The target is the F5/8 type C domain-containing protein from Planctomycetaceae bacterium.

Target sequence: MAGELTPLVLLPRYSTFVGTSTGGAGKEYVTIAMDVTEFERAILNCWRGKLLGTSPTFGLTFQESSDQQTWSTCAGTNVSAYDPGEETEGQASATISKQWFRVKVVLGGTAPAATCWAVGFLERRLS

Starting minibinder sequence: DDDDDEILIAFNIVQDVDGEYILIVAYFKNDDLVNYKASDAIEDGQIVTVEVYFEGDEVVIEITQ

Computed backbone of the complex, before any changes:
Amino acid sequence: MAGELTPLVLLPRYSTFVGTSTGGAGKEYVTIAMDVTEFERAILNCWRGKLLGTSPTFGLTFQESSDQQTWSTCAGTNVSAYDPGEETEGQASATISKQWFRVKVVLGGTAPAATCWAVGFLERRLS
Amino acid sequence: DDDDDEILIAFNIVQDVDGEYILIVAYFKNDDLVNYKASDAIEDGQIVTVEVYFEGDEVVIEITQ
């Protein structure tokens, strides 16, 4: 039996991320770390608008940590990059095994930009 | 024609992986991202001024730190 679900807004509507205008180098952003001790999984609906920039890429990486200093990628499925000229919506899941949880947004290409959101639920541990 | 457009300007302070805080200003027309600008790293207590205006038909975003 799945645990109780708690609503989560990880990235709200109009969340917008941009890379450097100098081109080439990726840019990475992180959310504030969240204490997820009581939870075993995040179940998220992720949306990403049309990518701007030259040869743009976009990714969401769900990360966990025991100490908020060393971060590793949660097991699970992430929204993969699709055709940059199209919006994309999909589900993702992340297995939570550590106290701290965040999302990292990764942008690539020249002067990339994207608007996105990620909302869903945290699934509580069954004792 | 353009007078019926819905305009939204979003201001987001985000953190990069190096711990720096960045202001991102995004201009939307009918929910489409049209233009955007990111600040340099923001220091605690710093005042950041944003100007959004048109030059002809193009929206311009300027950030002064």

All structures and binding changes described here are computational predictions, not experimental observations.

Step 1 introduces I24K and A26V into the binder and produces a large predicted loss. Both positions lie on strand 2, where I24 rests against target T16, F17, V18 and Y29, and A26 against T16. The variant cannot be placed reliably on the target. A charge in this largely nonpolar patch is probably costly, and valine may crowd T16, but the two effects cannot be separated. The starting design remains the current lead.

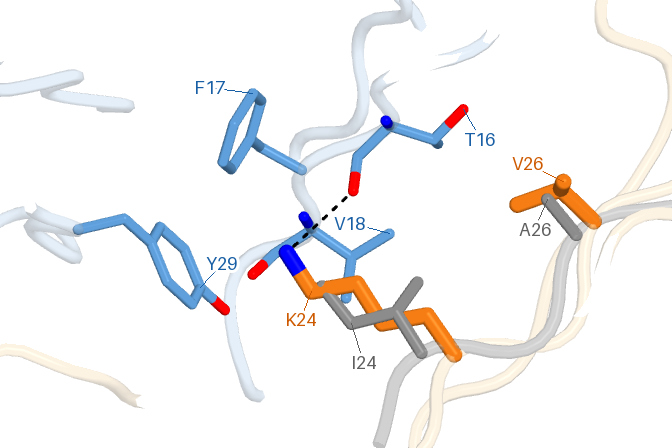
I24K and A26V beside target T16, F17, V18 and Y29, with old side chains in gray, new ones in orange and target residues in blue. These views use one predicted model apiece and draw its polar contacts as dashes; the description keeps to bonds found in a majority of the models.

Step 2, L8I, scores level with the current lead and is not kept. Either side chain on strand 1 touches target Y14, suggesting some tolerance of aliphatic shape here. Elsewhere, binder L33 loses its contact with target T16.

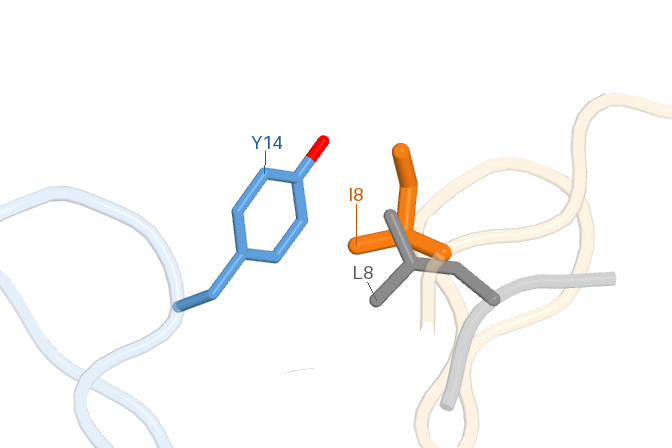
L8I beside target Y14.

In step 3, F28Q with L33T scores far below the current lead. Binder F28 on strand 2 lies against target Y14 and T115, while L33 on strand 3 meets target T16 and L52. No dependable binding pose emerges after the change. Both mutations trade hydrophobic surface for a smaller polar group, which plausibly undermines this packing, although either could dominate.

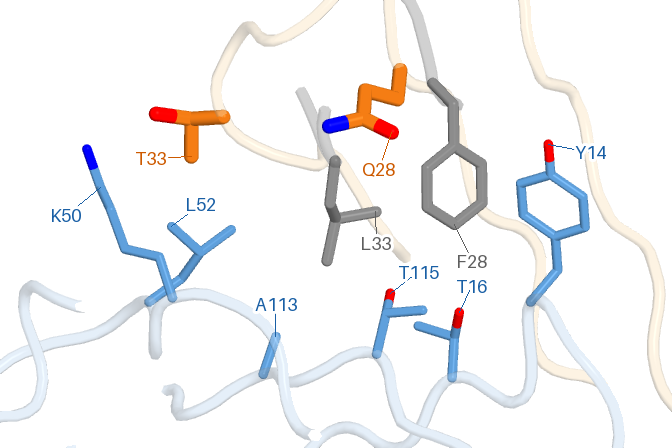
L33T and F28Q, laid onto the earlier design's pose, with target Y14, T16, K50, L52, A113 and T115.

Step 4 pairs I24M with L33V, and the predicted loss is large. Both replacements are hydrophobic, yet the model finds no convincing complex. Methionine is more flexible than the isoleucine that fits against target T16, F17, V18 and Y29, and valine has less reach than leucine toward T16 and L52. Shape therefore seems to matter at one or both positions.

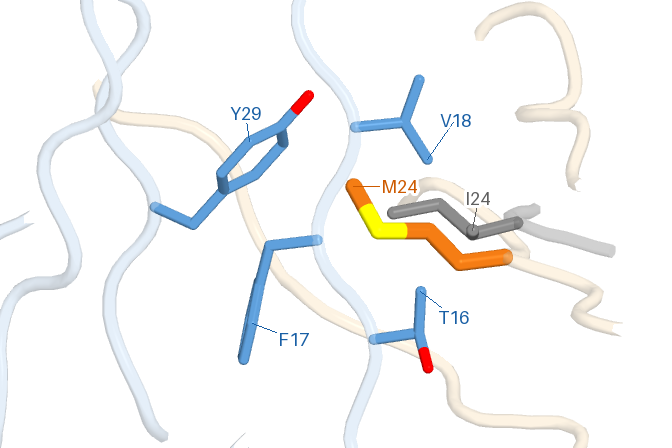
I24M among target T16, F17, V18 and Y29.

Step 5 combines L8W and D31V, giving a predicted loss. Binder W8 keeps the contact with target Y14 and adds a hydrogen bond to it. In a binder loop, however, D31 had formed a salt bridge with target R13 and a hydrogen bond to Y14, whereas V31 only grazes target R13 and T115. Removal of the carboxylate is the likelier cause, though it is not tested alone.

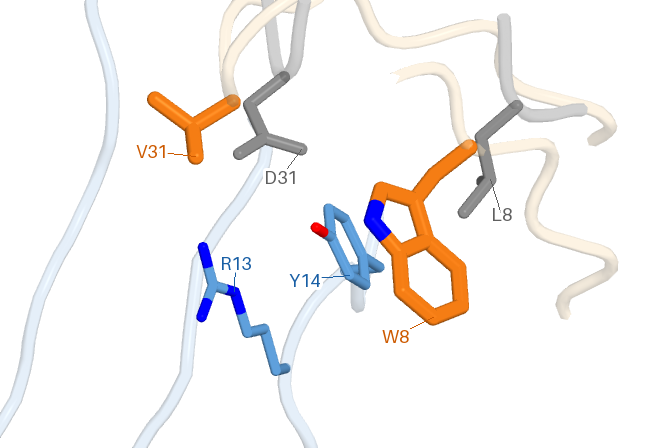
D31V and L8W beside target R13 and Y14.

L33P, in step 6, scores far below the current lead. The leucine that met target T16 and L52 is gone, and the binder's placement becomes uncertain. Proline has little reach and no backbone NH, so it may disrupt strand 3 as well as the packing. This single mutation shows that position 33 is sensitive in its own right.

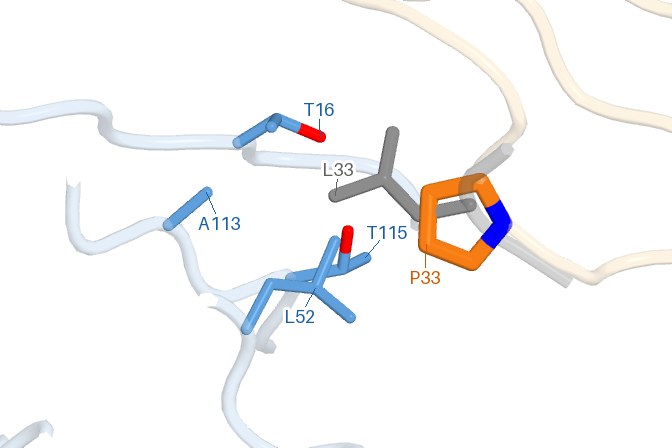
L33P near target T16, L52, A113 and T115.

Step 7, Y21I, yields a predicted gain and is carried forward into the current lead. Neither residue at this strand 2 position makes a persistent contact with the target, so the contacts do not explain the result. Isoleucine favors β-strands and might act through the binder's own fold.

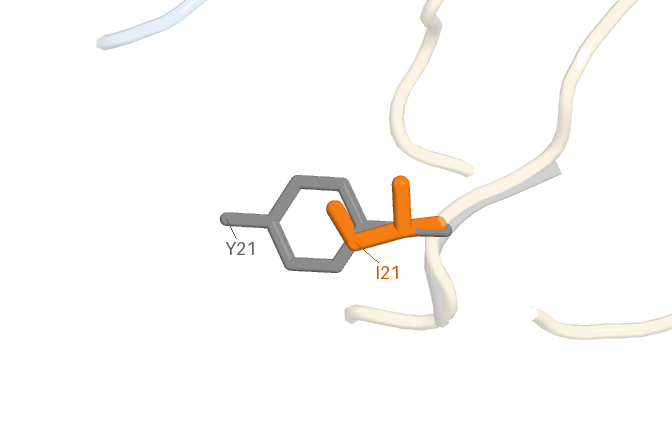
Y21I, with no target residue close enough to be drawn.

In step 8, F28H and Y36P together score above the current lead, and both are kept. Binder H28 preserves the ring contacts with target Y14 and T115 and adds a hydrogen bond to T115. On strand 3, P36 still meets target V18 and L52, but gives up the tyrosine's contact with A113 and its hydrogen bond to the A111 backbone. Binder L33 now reaches target A113 and A114. The added hydrogen bond or a closer fit around the compact proline could account for the gain; neither mutation is isolated.

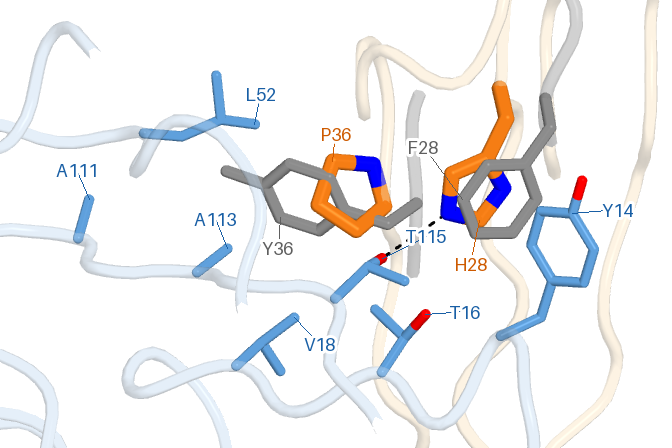
Y36P and F28H with target Y14, T16, V18, L52, A111, A113 and T115.

A large predicted loss follows N12M and D16F in step 9. In the current lead, N12 on strand 1 hydrogen-bonds to the backbone of target Y14 and touches S15 and T16. Binder D16, on the same strand, forms a salt bridge with target K27 and leans against Y29. The hydrophobic replacements cannot reproduce these polar interactions, which may be why no reliable pose remains.

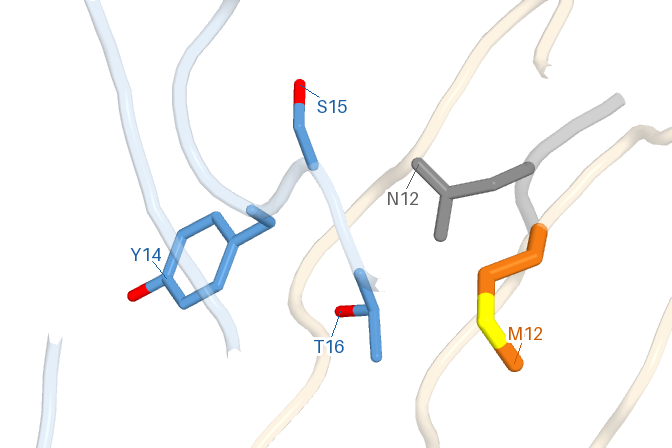
N12M, laid onto the earlier design's pose, with target Y14, S15 and T16.

Step 10, V34I, brings no appreciable predicted change and is not retained. Binder V34 on strand 3 only brushes target L52, and I34 has no lasting target contact, as might be expected of a peripheral position. Binder I22 picks up a contact with target Y29 without evident benefit.

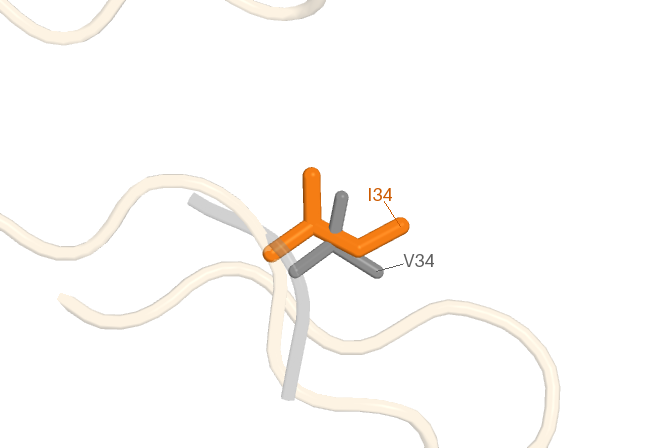
V34I, with no target residue close enough to be drawn.

In step 11, A38S scores on a par with the current lead, which keeps its alanine. Both small side chains sit against target V18 from strand 3, and the added hydroxyl appears to be tolerated without contributing much.

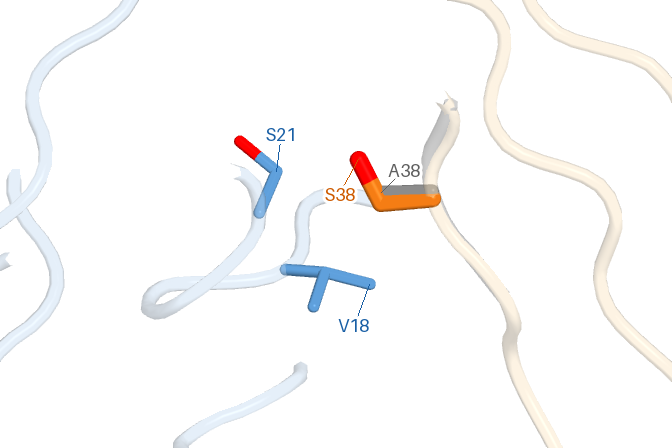
A38S near target V18 and S21.

Step 12, D32G, results in a predicted loss. The strand 3 aspartate forms a salt bridge with target K50, while glycine has no sustained target contact. The binder also loses the hydrogen bonds from H28 to target T115 and from D31 to target Y14, along with the contact of N12 with target S15. These wider changes suggest that glycine loosens the local backbone as well as removing a charge pair.

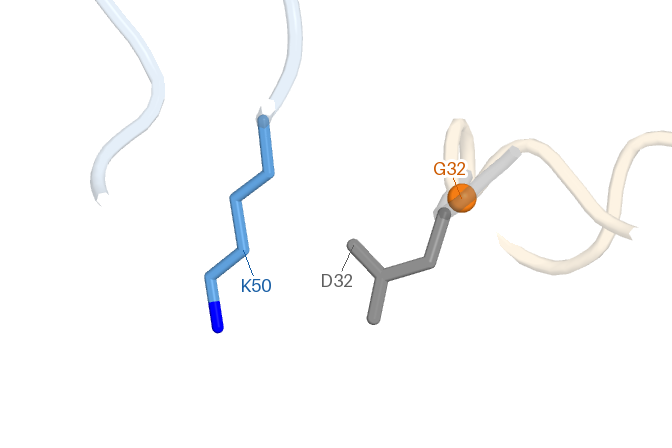
D32G beside target K50.

N35A, in step 13, leaves predicted binding essentially unchanged and is set aside. Neither side chain at this strand 3 position engages the target consistently, which fits the neutral outcome. Neighboring binder P36 gains a contact with target A113.

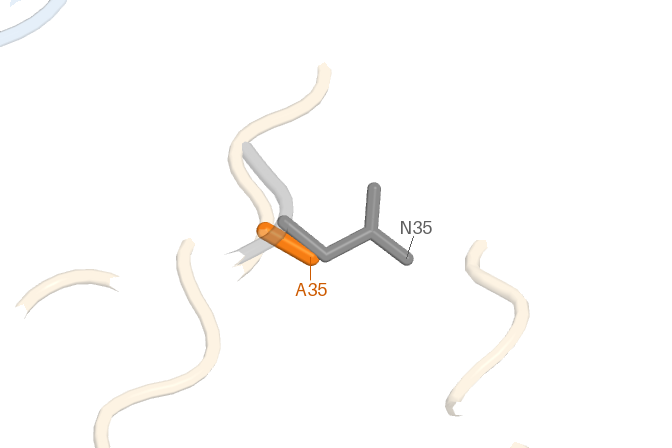
N35A, with no target residue close enough to be drawn.

Step 14 makes H28F and D32E and scores about even with the current lead, so neither is adopted. The restored binder F28 contacts target Y14 and T115 without the hydrogen bond, and the longer E32 only skims target K50. Binder N12 loses its hydrogen bond to the target Y14 backbone and its contact with S15. Meanwhile, binder Q15, I22 and L33 gain contacts with target V30, Y29 and T115, respectively. These shifts may offset one another, and they suggest that neither the H28 hydrogen bond nor a tight K50 salt bridge is indispensable.

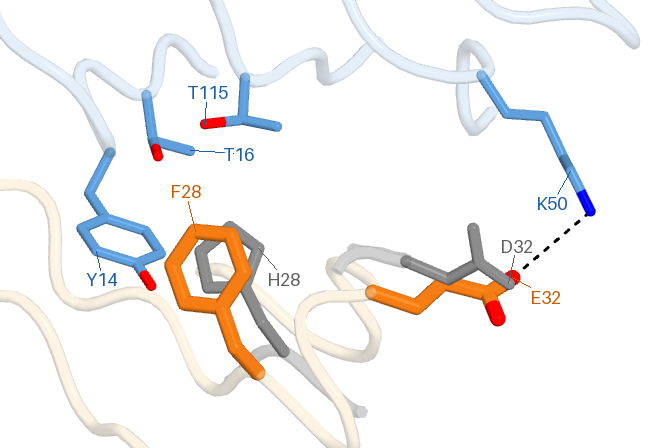
H28F and D32E with target Y14, T16, K50 and T115.

In step 15, H28V causes a large predicted loss. Histidine lay against target Y14 and T115 and hydrogen-bonded to the latter, but with valine the complex is no longer modelled with confidence. Because phenylalanine serves here without that bond, the missing feature is probably the flat aromatic ring, a reading consistent with the F28Q variant.

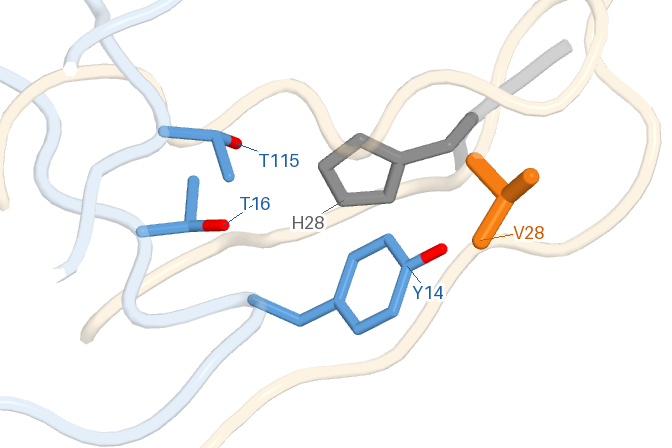
H28V, laid onto the earlier design's pose, with target Y14, T16 and T115.

Step 16, D31G with A38E, scores below the current lead. Binder G31 forfeits the salt bridge to target R13 and the hydrogen bond to Y14, making only a glancing contact with target W47. Binder E38 still touches target V18. The result echoes the D31V variant and points to the aspartate, although glutamate beside a nonpolar valine may also carry a cost.

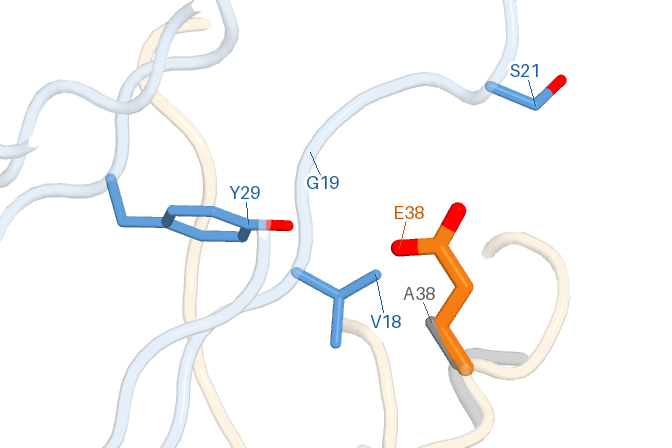
A38E near target V18, G19, S21 and Y29.

For Q15D and A26T in step 17, the predicted loss is large. Binder Q15 on strand 1 forms a main-chain hydrogen bond with target V30, and A26 sits against target T16; the variant has no trustworthy pose. Aspartate could make the same backbone bond in principle but is a poor strand former. Threonine, like the valine tried earlier, is β-branched and may be too bulky at position 26. The contribution of each remains unresolved.

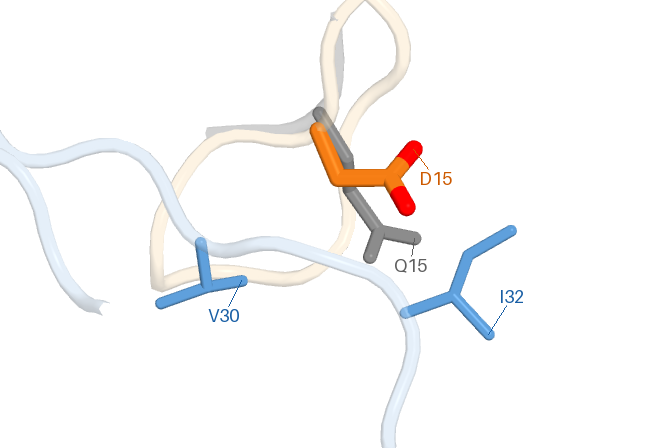
Q15D near target V30 and I32.

The best design overall is the one from step 8, carrying Y21I, F28H and Y36P. It scores far above the starting design, and its interface is predicted with confidence.

Final sequence: DDDDDEILIAFNIVQDVDGEIILIVAYHKNDDLVNPKASDAIEDGQIVTVEVYFEGDEVVIEITQ

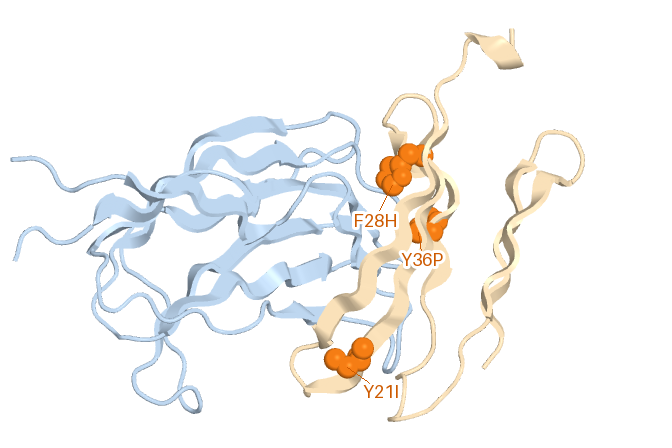
The final complex, with the target in pale blue, the binder in pale orange and side chains that differ from the start as orange spheres.

The predictions favor a binder that pairs its backbone with target E28 and V30 through V17 and Q15, and covers the adjacent surface with well-fitted nonpolar side chains. Binder V14 and I24 meet target F17 and Y29, I24 and the small A26 meet T16, and L33 spans T16, L52, A113 and A114. Position 28 appears to need an aromatic ring, histidine or phenylalanine, against target Y14 and T115. Binder P36 accompanies a predicted gain beside target V18 and L52, alanine or serine suits position 38, and isoleucine is preferred to tyrosine at position 21, away from direct contact.

Around this core, the predictions favor binder D16, D31 and D32 opposite target K27, R13 and K50, with glutamate a possible substitute at 32, and N12 for its hydrogen bond to the target backbone. Binder positions 8, 34 and 35 tolerate modest changes. Proline at 33, valine at 28 and glycine at 32 each lower predicted binding alone. Paired mutations also argue, less directly, against replacing I24, enlarging A26, shortening L33, placing aspartate at 15 or removing the polar groups at 12, 16 and 31.